# Reading a Binder Surface: Mutations Against Sepiapterin Reductase

The surface to be covered is a patch built mostly from two helices of the target, one of them at the very end of its chain, with a few loop residues around them. It mixes oily side chains, positive and negative charges, and an exposed tyrosine. The target is sepiapterin reductase from Pectinidae, the scallop family; this enzyme helps make the cofactor tetrahydrobiopterin. The binder is a 74-residue minibinder made of small helices.

Nothing here was tested in a lab: the structures are modelled, and each effect is judged by how favorably a structure prediction model rates the interface.

Target sequence: MAEHPNIFLKKTFVAITGASRGLGRSIALQFGAKFPNNSVMVLMDVLPLDSVKSELLSGSRNMDVLVRHFDQGNLEDKYYFKGIFTKLLQEYNFSQNNFEQYMIVHNCATLCDVSKKSLELSDSTSVRKYFDINLTGMILLNSSFFQTFSDSTKSRVIVNMTSAVTSTPMASVHLYCAAKAARDIYMRVLAVEEPSLRILTFAPGISDTDMTKQAEQLCFNKTNVDMIKKTRANGKMTLPDTPVGKLVQILEENKFENAVYVESDDISETINRYM

Starting binder sequence: SAEERREATRLIEEAMAREEALTPDEARELLRKIIRSGVYDRSIIARFVLLLKADGFSKEQIDDVMQLIKEAKQ

Folding the sequences together gives this model.
């Protein structure tokens, strides 16, 4: 009977996309507090990362923190994704063989144009650009990571940040839902192809983030806006640290089935108990 | 029918638009109306659960209200 040890016990090279704020910042800080000495964390975002890096380095653990400006939608440069982690290792003089575990957290995503109904999406350039960022770039980065870290005898872990809207769709989140669903099924295919990968698909629920604020301000659907306002008015908007704390617990237990879908707020489980 | 599904959706949308949170008794009454409509599928029930969470219901309060679905299956 094979059991998986606590993911945070191994000396790890971990990359986190969208790490500058919100859930990604919380992931960086909470994982940084858990990984052992001489682990390496790569923070990747288009937004400045110096604040998160400074916070990580003020902690008590000996962790190397690398920052990389990263535009997940940069498909115009056909070499942009190629060897990105090999080049990072060379730049900082790390050997790719120095780690027991290699981990990538796919957290980078953008909100779609929630001011439009699905049938109002008629500009091919904007639709293609959305998928460049939220699907294609994730796939290319994922391939680049595991082409560098190709030793299947080492522990290799993927955290795919998703959303409950993939199973419980809502008005206005058309492309967001589609991209997240595509990422989720891509990970399930990958689990079939590469059974040595440990893949967790995690839906954090509604948290107090800039994305939630954008949705509240811009969404055409009154019911969605009312839900956000009501949750905030009742003091139920959670901080990103709460769902990320649950993510940490799941990774510490490391008992999840490969490519499993898990929700922070248990909406699907609640419905299943009665339906 | 599409008409019955639209009515169930409208009831949830009206409750969501209220500034004040539903009481447990109001939540039960709303769910009874949804069940009586006959078209309470997974999507509609998910929206109802989201409403209760937005109104601040605890897991225990949600479970208590949701017992009406088990009763309706008898």
């Amino acid at each position: 009977m094979a059991e998986h040890p606590n993911i945070f016990l191994k000396k790890t090279f971990v990359a986190i996309t969208g790490a500058s704020r919100g859930l990604g910042r919380s992931i960086a800080l909470q994982f940084g507090a858990k990984f052992p000495n001489n682990s390496v964390m790569v923070l990747m975002d288009v937004l400045p990362l110096d604040s998160v890096k400074s916070e990580l380095l003020s902690g008590s653990r000996n962790m190397d923190v690398l920052v990389r400006h990263f535009d997940q939608g940069n498909l115009e440069d056909k070499y942009y994704f190629k060897g990105i982690f090999t080049k990072l290792l060379q730049e900082y003089n790390f050997s790719q063989n120095n780690f027991e575990q290699y981990m990538i957290v796919h957290n980078c995503a953008t909100l779609c144009d929630v001011s439009k109904k699905s049938l109002e999406l008629s500009d091919s350039t904007s639709v293609r650009k959305y998928f460049d960022i939220n699907l294609t770039g994730m796939i290319l980065l994922n391939s680049s990571f595991f082409q560098t870290f190709s030793d299947s005898t080492k522990s290799r872990v993927i955290v795919n940040m998703t959303s409950a809207v993939t199973s419980t769709p809502m008005a206005s989140v058309h492309l967001y839902c589609a991209a997240k669903a595509a990422r989720d099924i891509y990970m399930r295919v990958l689990a079939v192809e590469e059974p040595s990968l440990r893949i967790l698909t995690f839906a954090p629920g509604i948290s107090d983030t800039d994305m939630t604020k954008q949705a509240e301000q811009l969404c055409f659907n009154k019911t969605n806006v009312d839900m956000i306002k009501k949750t905030r008015a009742n003091g139920k908007m959670t901080l990103p640290d709460t769902p990320v704390g649950k993510l940490v617990q799941i990774l510490e237990e490391n008992k999840f089935e490969n490519a499993v879908y898990v929700e922070s707020d248990d909406i699907s489980e609640t419905i299943n108990r009665y339906m | 029918s599409a008409e019955e599904r639209r009515e169930a959706t409208r009831l949830i949308e009206e409750a969501m638009a209220r500034e004040e949170a539903l009481t447990p008794d109001e939540a039960r009454e709303l769910l009874r109306k949804i069940i009586r409509s006959g078209v309470y599928d997974r999507s509609i029930i998910a929206r109802f659960v989201l409403l209760l969470k937005a109104d601040g219901f605890s897991k225990e309060q949600i479970d208590d209200v949701m017992q009406l679905i088990k009763e309706a299956k008898q």

In the starting model, binder helix 1 lies near target residues T223, D226 and M227, with M16 touching all three. Helix 3 runs between the target's two helices: L50 meets M227, D55 pairs with K230, and R42 reaches I271 and N272. Helix 4 covers the chain end, where D63 forms a salt bridge with R273 and several side chains surround Y274. One awkward spot is binder K59, which sits close to R273, another positive charge.

Each candidate below starts from the running best, and its mutations are kept only if it is predicted to improve on it.

## E13R + E20D + L51I

What happens when E13 on helix 1 becomes arginine, E20 in a loop becomes aspartate, and L51 on helix 3 becomes isoleucine?

Prediction: this candidate is expected to be a weaker binder, so the starting design remains the running best. E13 packs against T223, but R13 hardly reaches it. Positions 20 and 51 make only marginal contacts before and after. Elsewhere, R18 loses its backbone hydrogen bond to K230, and D55 no longer packs on K230. One plausible reason is that a positive charge at 13 suits a region containing K230 less well than a negative one.

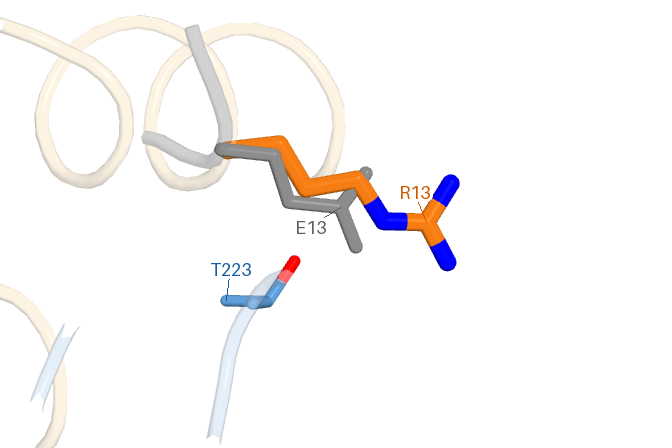
E13R beside target residue T223, with the old side chain gray, the new one orange and the target blue. The close-ups each come from a single predicted structure, whose polar contacts are dashed; only those that persist from model to model count as bonds in the text.

## Y40P + D55E + D63E

Can two aspartates, D55 on helix 3 and D63 on helix 4, be lengthened to glutamate while loop residue Y40 becomes proline?

Prediction: the candidate comes out about level with the running best, and none of its mutations is carried forward. E55 keeps the packing and salt bridge with K230. E63 keeps its salt bridge with R273 but loses the hydrogen bond to Y274. Y40 had only a slight contact with M275 to lose. Other contacts shift both ways: M16 gains K230, while L50 gives up M227. Keeping the negative charges probably explains why so little changes.

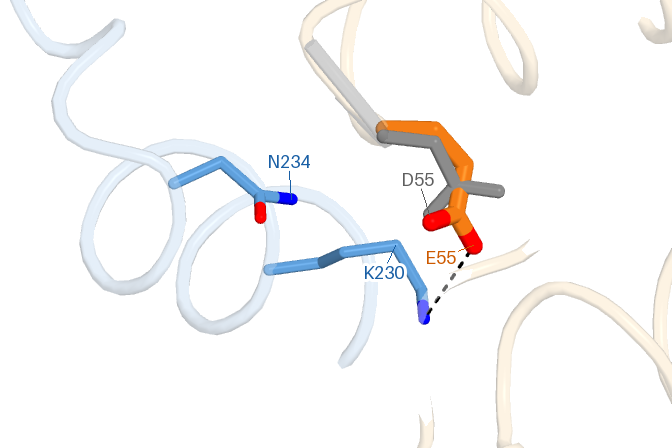
D55E with target residues K230 and N234.

## R47Y + V49T + G56N

How does the binder respond to tyrosine at R47 and threonine at V49, both on helix 3, plus asparagine at loop residue G56?

Prediction: affinity decreases greatly, and the starting design stays in place. All three original residues touch the target only lightly: R47 near T223, V49 near I271, and G56 near N234 and K236. The model finds no trustworthy placement for the candidate, so its new contacts cannot be read. Threonine's polarity beside I271 may be part of the problem, but the three mutations cannot be separated.

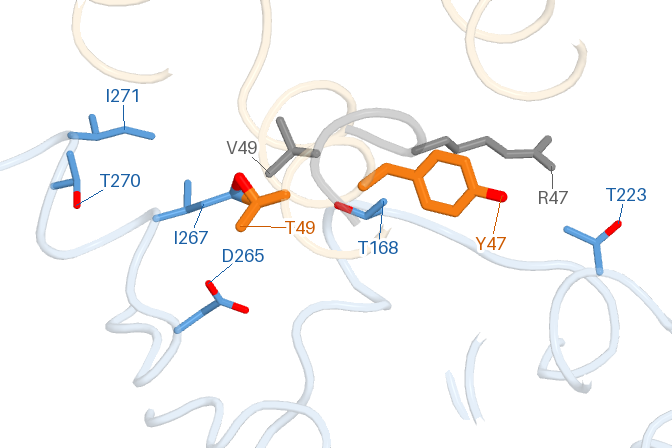
R47Y and V49T, with target residues T168, T223, D265, I267, T270 and I271.

## V49L + K59Q

What if V49 on helix 3 becomes leucine and K59 on helix 4 becomes glutamine?

Prediction: this is a better predicted binder than the running best, and both mutations are carried forward. V49 only grazed I271; L49 packs on I267, T270 and I271. K59 sat near the like charge of R273, whereas Q59 hydrogen-bonds to T270. K53 also gains a salt bridge with D266 and packing on K236, although D55 stops packing on K230. The likely gain is a larger oily side chain in one place and one less positive charge in the other; their shares are unknown.

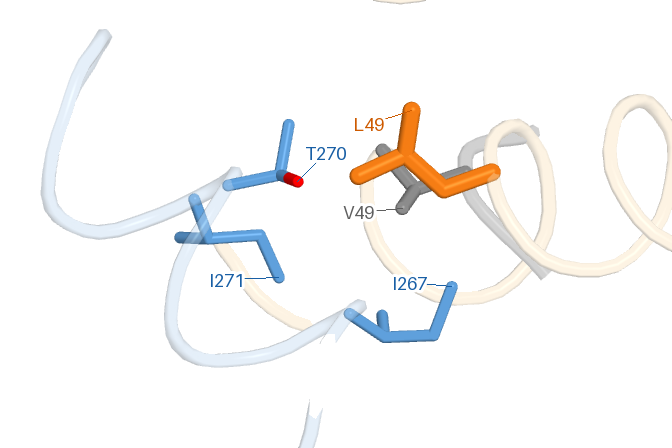
V49L with target residues I267, T270 and I271.

## D41S + A54T

Does the new running best accept serine at loop residue D41 and threonine at A54 on helix 3?

Prediction: it is expected to be a far weaker binder, so L49 and Q59 stay with D41 and A54. S41 keeps the same faint contact with M275. T54 keeps the backbone hydrogen bond to N234 but trades packing on M227 for packing on K230 and T231. K53 loses both its salt bridge with D266 and its contact with K236, despite gains around helix 1. Threonine's extra bulk and polarity may fit poorly where a small alanine met M227.

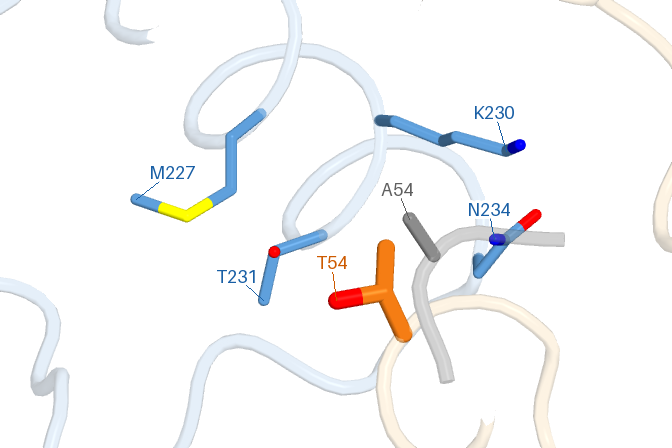
A54T with target residues M227, K230, T231 and N234.

## E13A + S43T + K70E

Can E13 on helix 1 become alanine, S43 on helix 3 threonine, and K70 on helix 4 glutamate?

Prediction: the candidate comes out behind, and the running best is unchanged. The mutated positions do not obviously explain this: A13 packs on T223 where E13 only grazed it, T43 swaps a slight contact with T168 for one with P169, and E70 still packs on Y274. The clearer loss is the salt bridge between K53 and D266. Losing that pair of opposite charges may contribute.

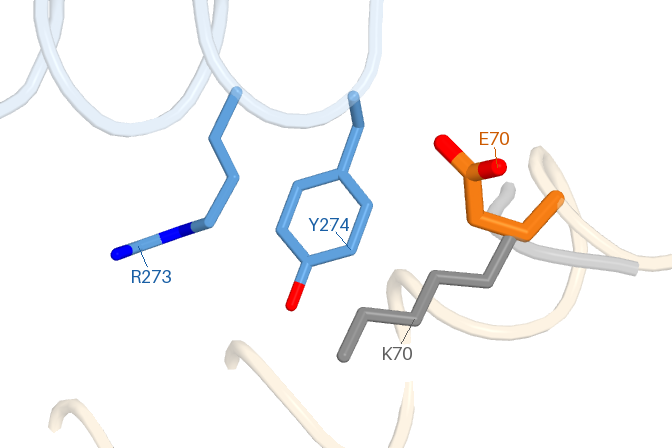
K70E with target residues R273 and Y274.

## D41E + L50A + A54D

What follows from glutamate at loop residue D41, alanine at L50 and aspartate at A54, the last two on helix 3?

Prediction: affinity is expected to drop sharply, so all three original residues are kept. In the running best, L50 and A54 both pack on M227, and A54's backbone hydrogen-bonds to N234. The candidate has no dependable modelled pose, which leaves its replacement contacts unknown. A smaller side chain at 50 and a charge at 54 would both be expected to weaken the oily contact with M227.

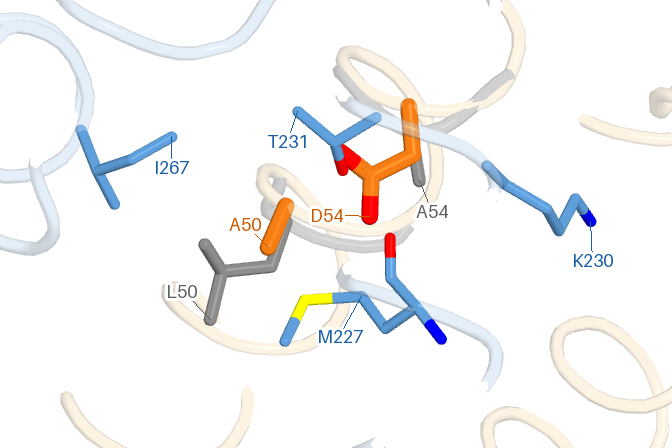
A54D and L50A, laid onto the earlier design's pose, with target residues M227, K230, T231 and I267.

## G56A + Q59M + K70Q

How do alanine at loop residue G56, methionine at Q59 and glutamine at K70, the latter two on helix 4, compare with the running best?

Prediction: together they make a much poorer predicted binder, and none is retained. A56 touches N234 and K236 as lightly as glycine did, and Q70 still packs on Y274. At 59, the hydrogen bond to T270 gives way to packing on D266. Some contacts appear elsewhere, including E13 on T223, but K53 loses K236. Oily methionine is probably a poor match for charged D266, though this alone may not account for so large a drop.

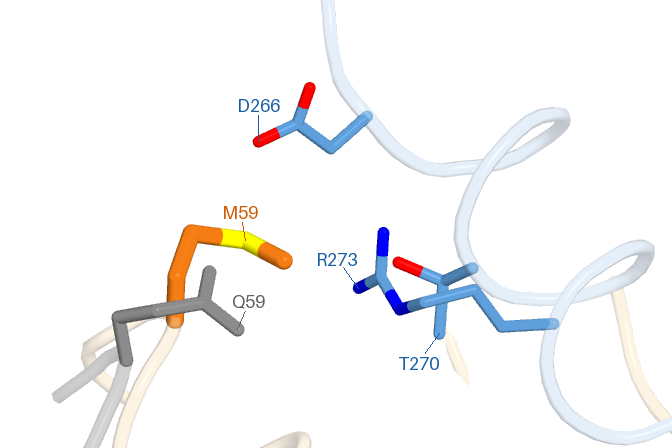
Q59M with target residues D266, T270 and R273.

## R47N + L49F + D55T

Can helix 3 take three mutations at once: asparagine at R47, phenylalanine at L49 and threonine at D55?

Prediction: the candidate falls far behind the running best, which keeps R47, L49 and D55. Position 47 has no steady contact either way. F49 still packs on I267 and T270 but loses I271. T55 gains a backbone hydrogen bond to N234 but gives up the salt bridge with K230. K53 switches its salt bridge from D266 to D265, and Q67 loses its hydrogen bond to Y274. A likely factor is that uncharged threonine cannot replace aspartate's attraction to K230.

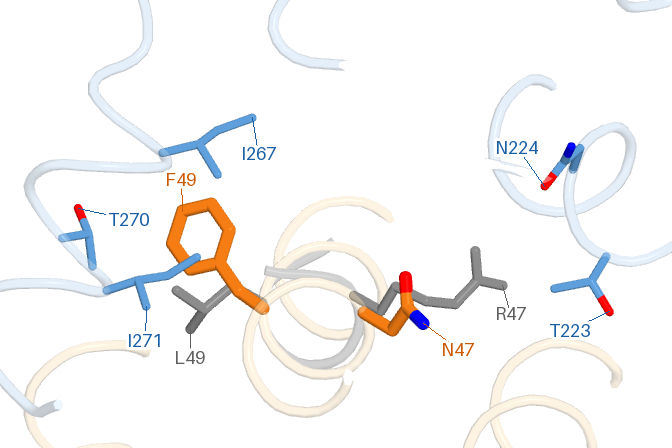
L49F and R47N, with target residues T223, N224, I267, T270 and I271.

## A2S + L49V + Q59R

What if L49 on helix 3 returns to valine, Q59 on helix 4 becomes arginine, and A2 on helix 1 becomes serine?

Prediction: this combination is expected to hurt, and L49 and Q59 remain. V49 only skims I267 and I271, where L49 packed on both and on T270. R59 finds no steady partner, so the hydrogen bond to T270 is gone. Position 2 touches nothing in either version. Valine's smaller side chain probably covers less of the oily surface.

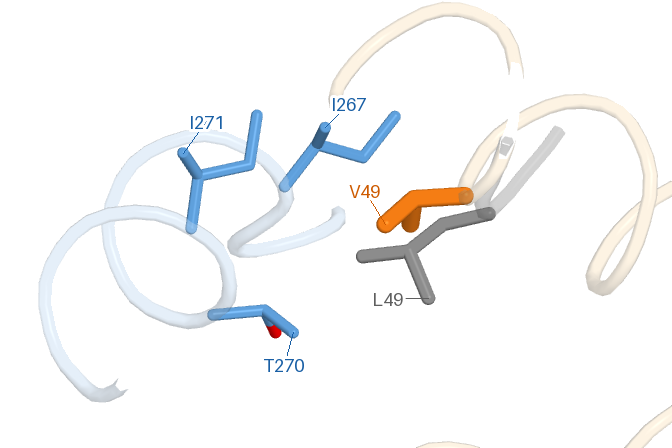
L49V with target residues I267, T270 and I271.

## A21P + R47S + I62F

Is there room for phenylalanine at I62 on helix 4, alongside proline at loop residue A21 and serine at R47 on helix 3?

Prediction: the candidate comes out ahead, and all three mutations join L49 and Q59 in the running best. I62 only brushed T270, while F62 packs on it. M16 also gains D226 and L50 gains I267, though D63 loses a backbone hydrogen bond to Y274. Phenylalanine's greater size may help it cover T270. P21 and S47 make no steady contact, so the interface does not show what they contribute.

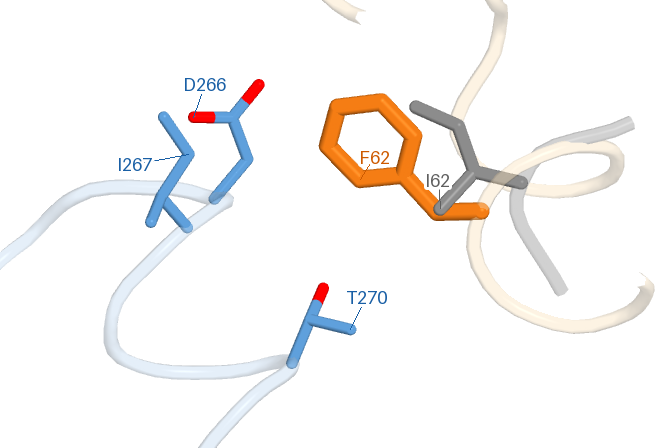
I62F with target residues D266, I267 and T270.

## L50N + K73R

Can L50 on helix 3 become asparagine while K73 on helix 4 becomes arginine?

Prediction: affinity decreases, so L50 and K73 stay. N50 still packs on M227 and I267. K73's hydrogen bond to the backbone of Y274 disappears, and R73 packs on M275 instead. D55 also loses its salt bridge with K230, and F62 its packing on T270. Polar asparagine is probably less at home than leucine between two oily residues.

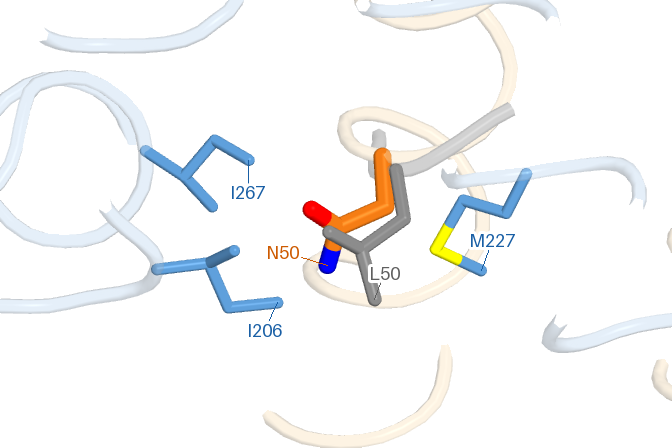
L50N with target residues I206, M227 and I267.

## E13A + S43Q + F62L

What do alanine at E13 on helix 1, glutamine at S43 on helix 3 and leucine at F62 on helix 4 do together?

Prediction: this is a poorer predicted binder, and the running best holds. Q43 gains real contacts, packing on T168 and hydrogen-bonding to the backbone of P169. Against that, A13 barely meets T223, and L62 has no steady contact where F62 packed on T270. Leucine's smaller size may explain the loss at 62.

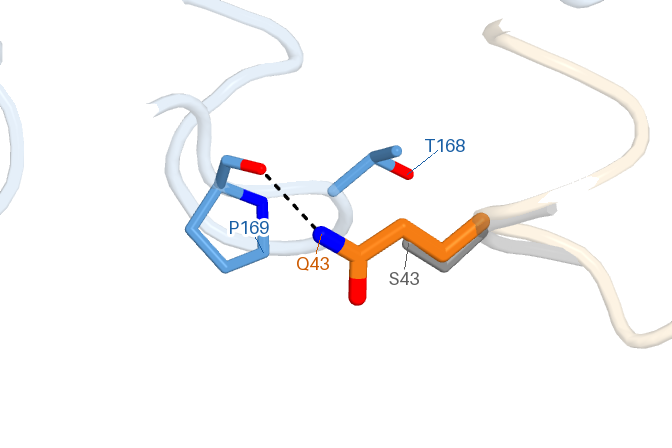
S43Q with target residues T168 and P169.

## M16R + Y40L + L49R

How would arginine fare at M16 on helix 1 and L49 on helix 3, with leucine at loop residue Y40?

Prediction: the candidate is expected to bind far more weakly, so M16, Y40 and L49 are retained. M16 packs on T223, D226 and M227, and L49 on I267, T270 and I271; Y40 adds only a light touch on M275. The model cannot place this version reliably, so no new contacts can be claimed. Putting charge where two oily side chains meet oily neighbors is a likely cause.

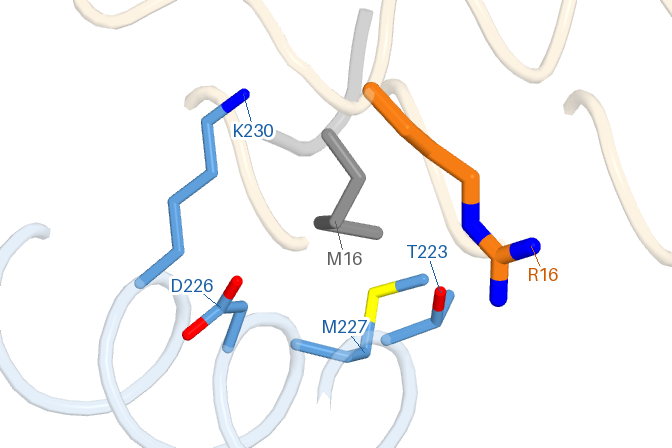
M16R with target residues T223, D226, M227 and K230.

## L49V + G56W + F57D

What if L49 on helix 3 becomes valine while the neighboring loop residues G56 and F57 become tryptophan and aspartate?

Prediction: a large loss of affinity is expected, and the running best does not change. L49 has the substantial contacts, on I267, T270 and I271. G56 lies lightly against N234 and K236, and F57 against K236. With no reliable pose for the candidate, the failure cannot be traced to one residue. Tryptophan's bulk in place of glycine may be hard to fit.

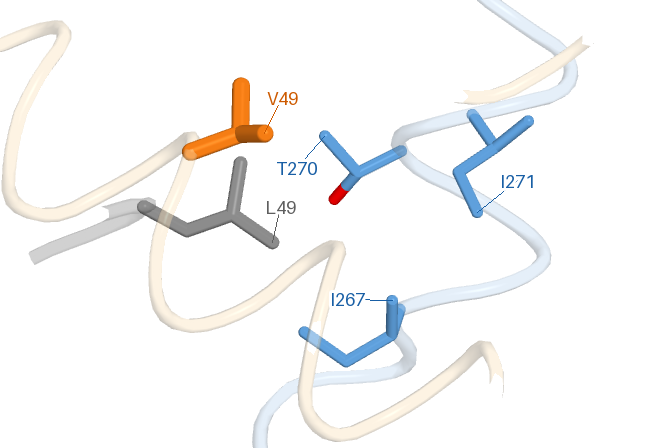
L49V with target residues I267, T270 and I271.

## D41E + R42L + K53S

Are the positive charges at R42 and K53 on helix 3 replaceable by leucine and serine, with glutamate at loop residue D41?

Prediction: the candidate ranks far behind, so both charges stay. R42 forms a salt bridge with E263, packs on I271 and hydrogen-bonds to N272. K53 forms a salt bridge with D266 and packs on T231, K236 and D266. D41 only grazes M275. The mutated interface is too uncertain to read, but neither leucine nor serine can supply the lost positive charge.

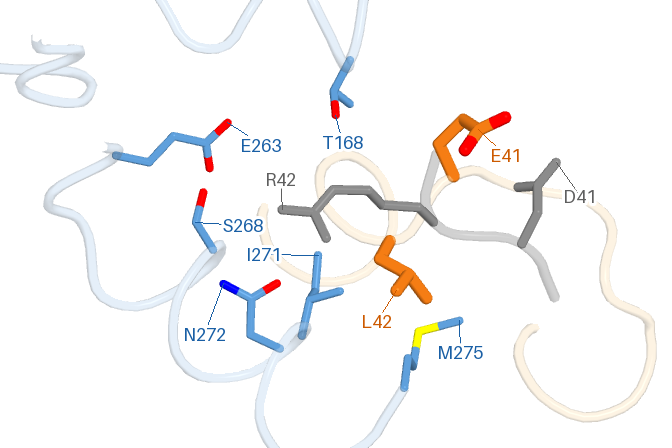
R42L and D41E, laid onto the earlier design's pose, with target residues T168, E263, S268, I271, N272 and M275.

## A46L + A54E

Can two alanines on helix 3 grow, A46 to leucine and A54 to glutamate?

Prediction: this is a much weaker predicted binder, and both alanines stay. A46 lies lightly against T168, I267 and I271. A54 packs on M227, and its backbone hydrogen-bonds to N234. The model gives no settled pose to compare. Larger side chains may crowd a closely packed part of helix 3.

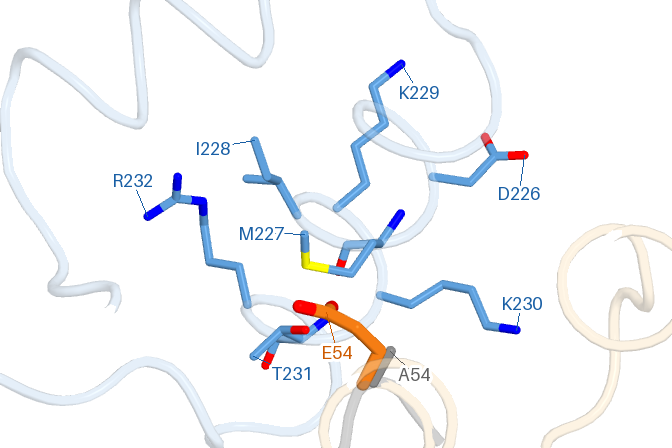
A54E, laid onto the earlier design's pose, with target residues D226, M227, I228, K229, K230, T231 and R232.

## The best design

The overall best is the starting design plus A21P + R47S + V49L + K59Q + I62F. It is predicted to bind far more strongly than the start, with a confidently modelled interface, though real binding remains unknown.

Final binder sequence: SAEERREATRLIEEAMAREEPLTPDEARELLRKIIRSGVYDRSIIASFLLLLKADGFSQEQFDDVMQLIKEAKQ

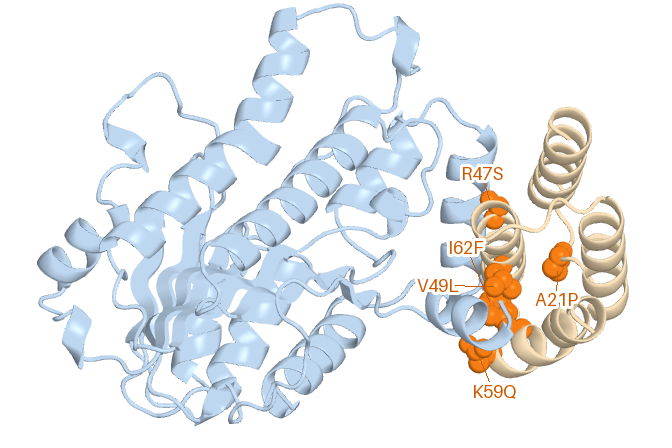
The whole final complex, with the target pale blue, the binder pale orange and the side chains that differ from the start shown as orange spheres.

## What this target wants from a binder

The predictions favor an oily center. Leucine at 49 does best against I267, T270 and I271; valine, threonine, phenylalanine and arginine all appear in weaker candidates. Leucine at 50 and methionine at 16 suit the area around M227, and phenylalanine at 62 suits T270.

Around that center, charges should be matched. Keep a negative side chain at 55 for K230 and at 63 for R273; glutamate seems tolerated at both. Keep R42 for E263 and K53 for D266. At 59, near R273, neutral glutamine is favored over lysine, arginine or methionine. At the chain end, K73 and Q67 offer hydrogen bonds to Y274.

Avoid enlarging A54 or G56: every attempt lands in a far weaker candidate. Replacing E13 also coincides with losses each time. Because these mutations arrived in groups, such lessons are strong hints rather than isolated effects. Positions 41 and 70 remain unresolved, since their contacts, where readable, hardly change.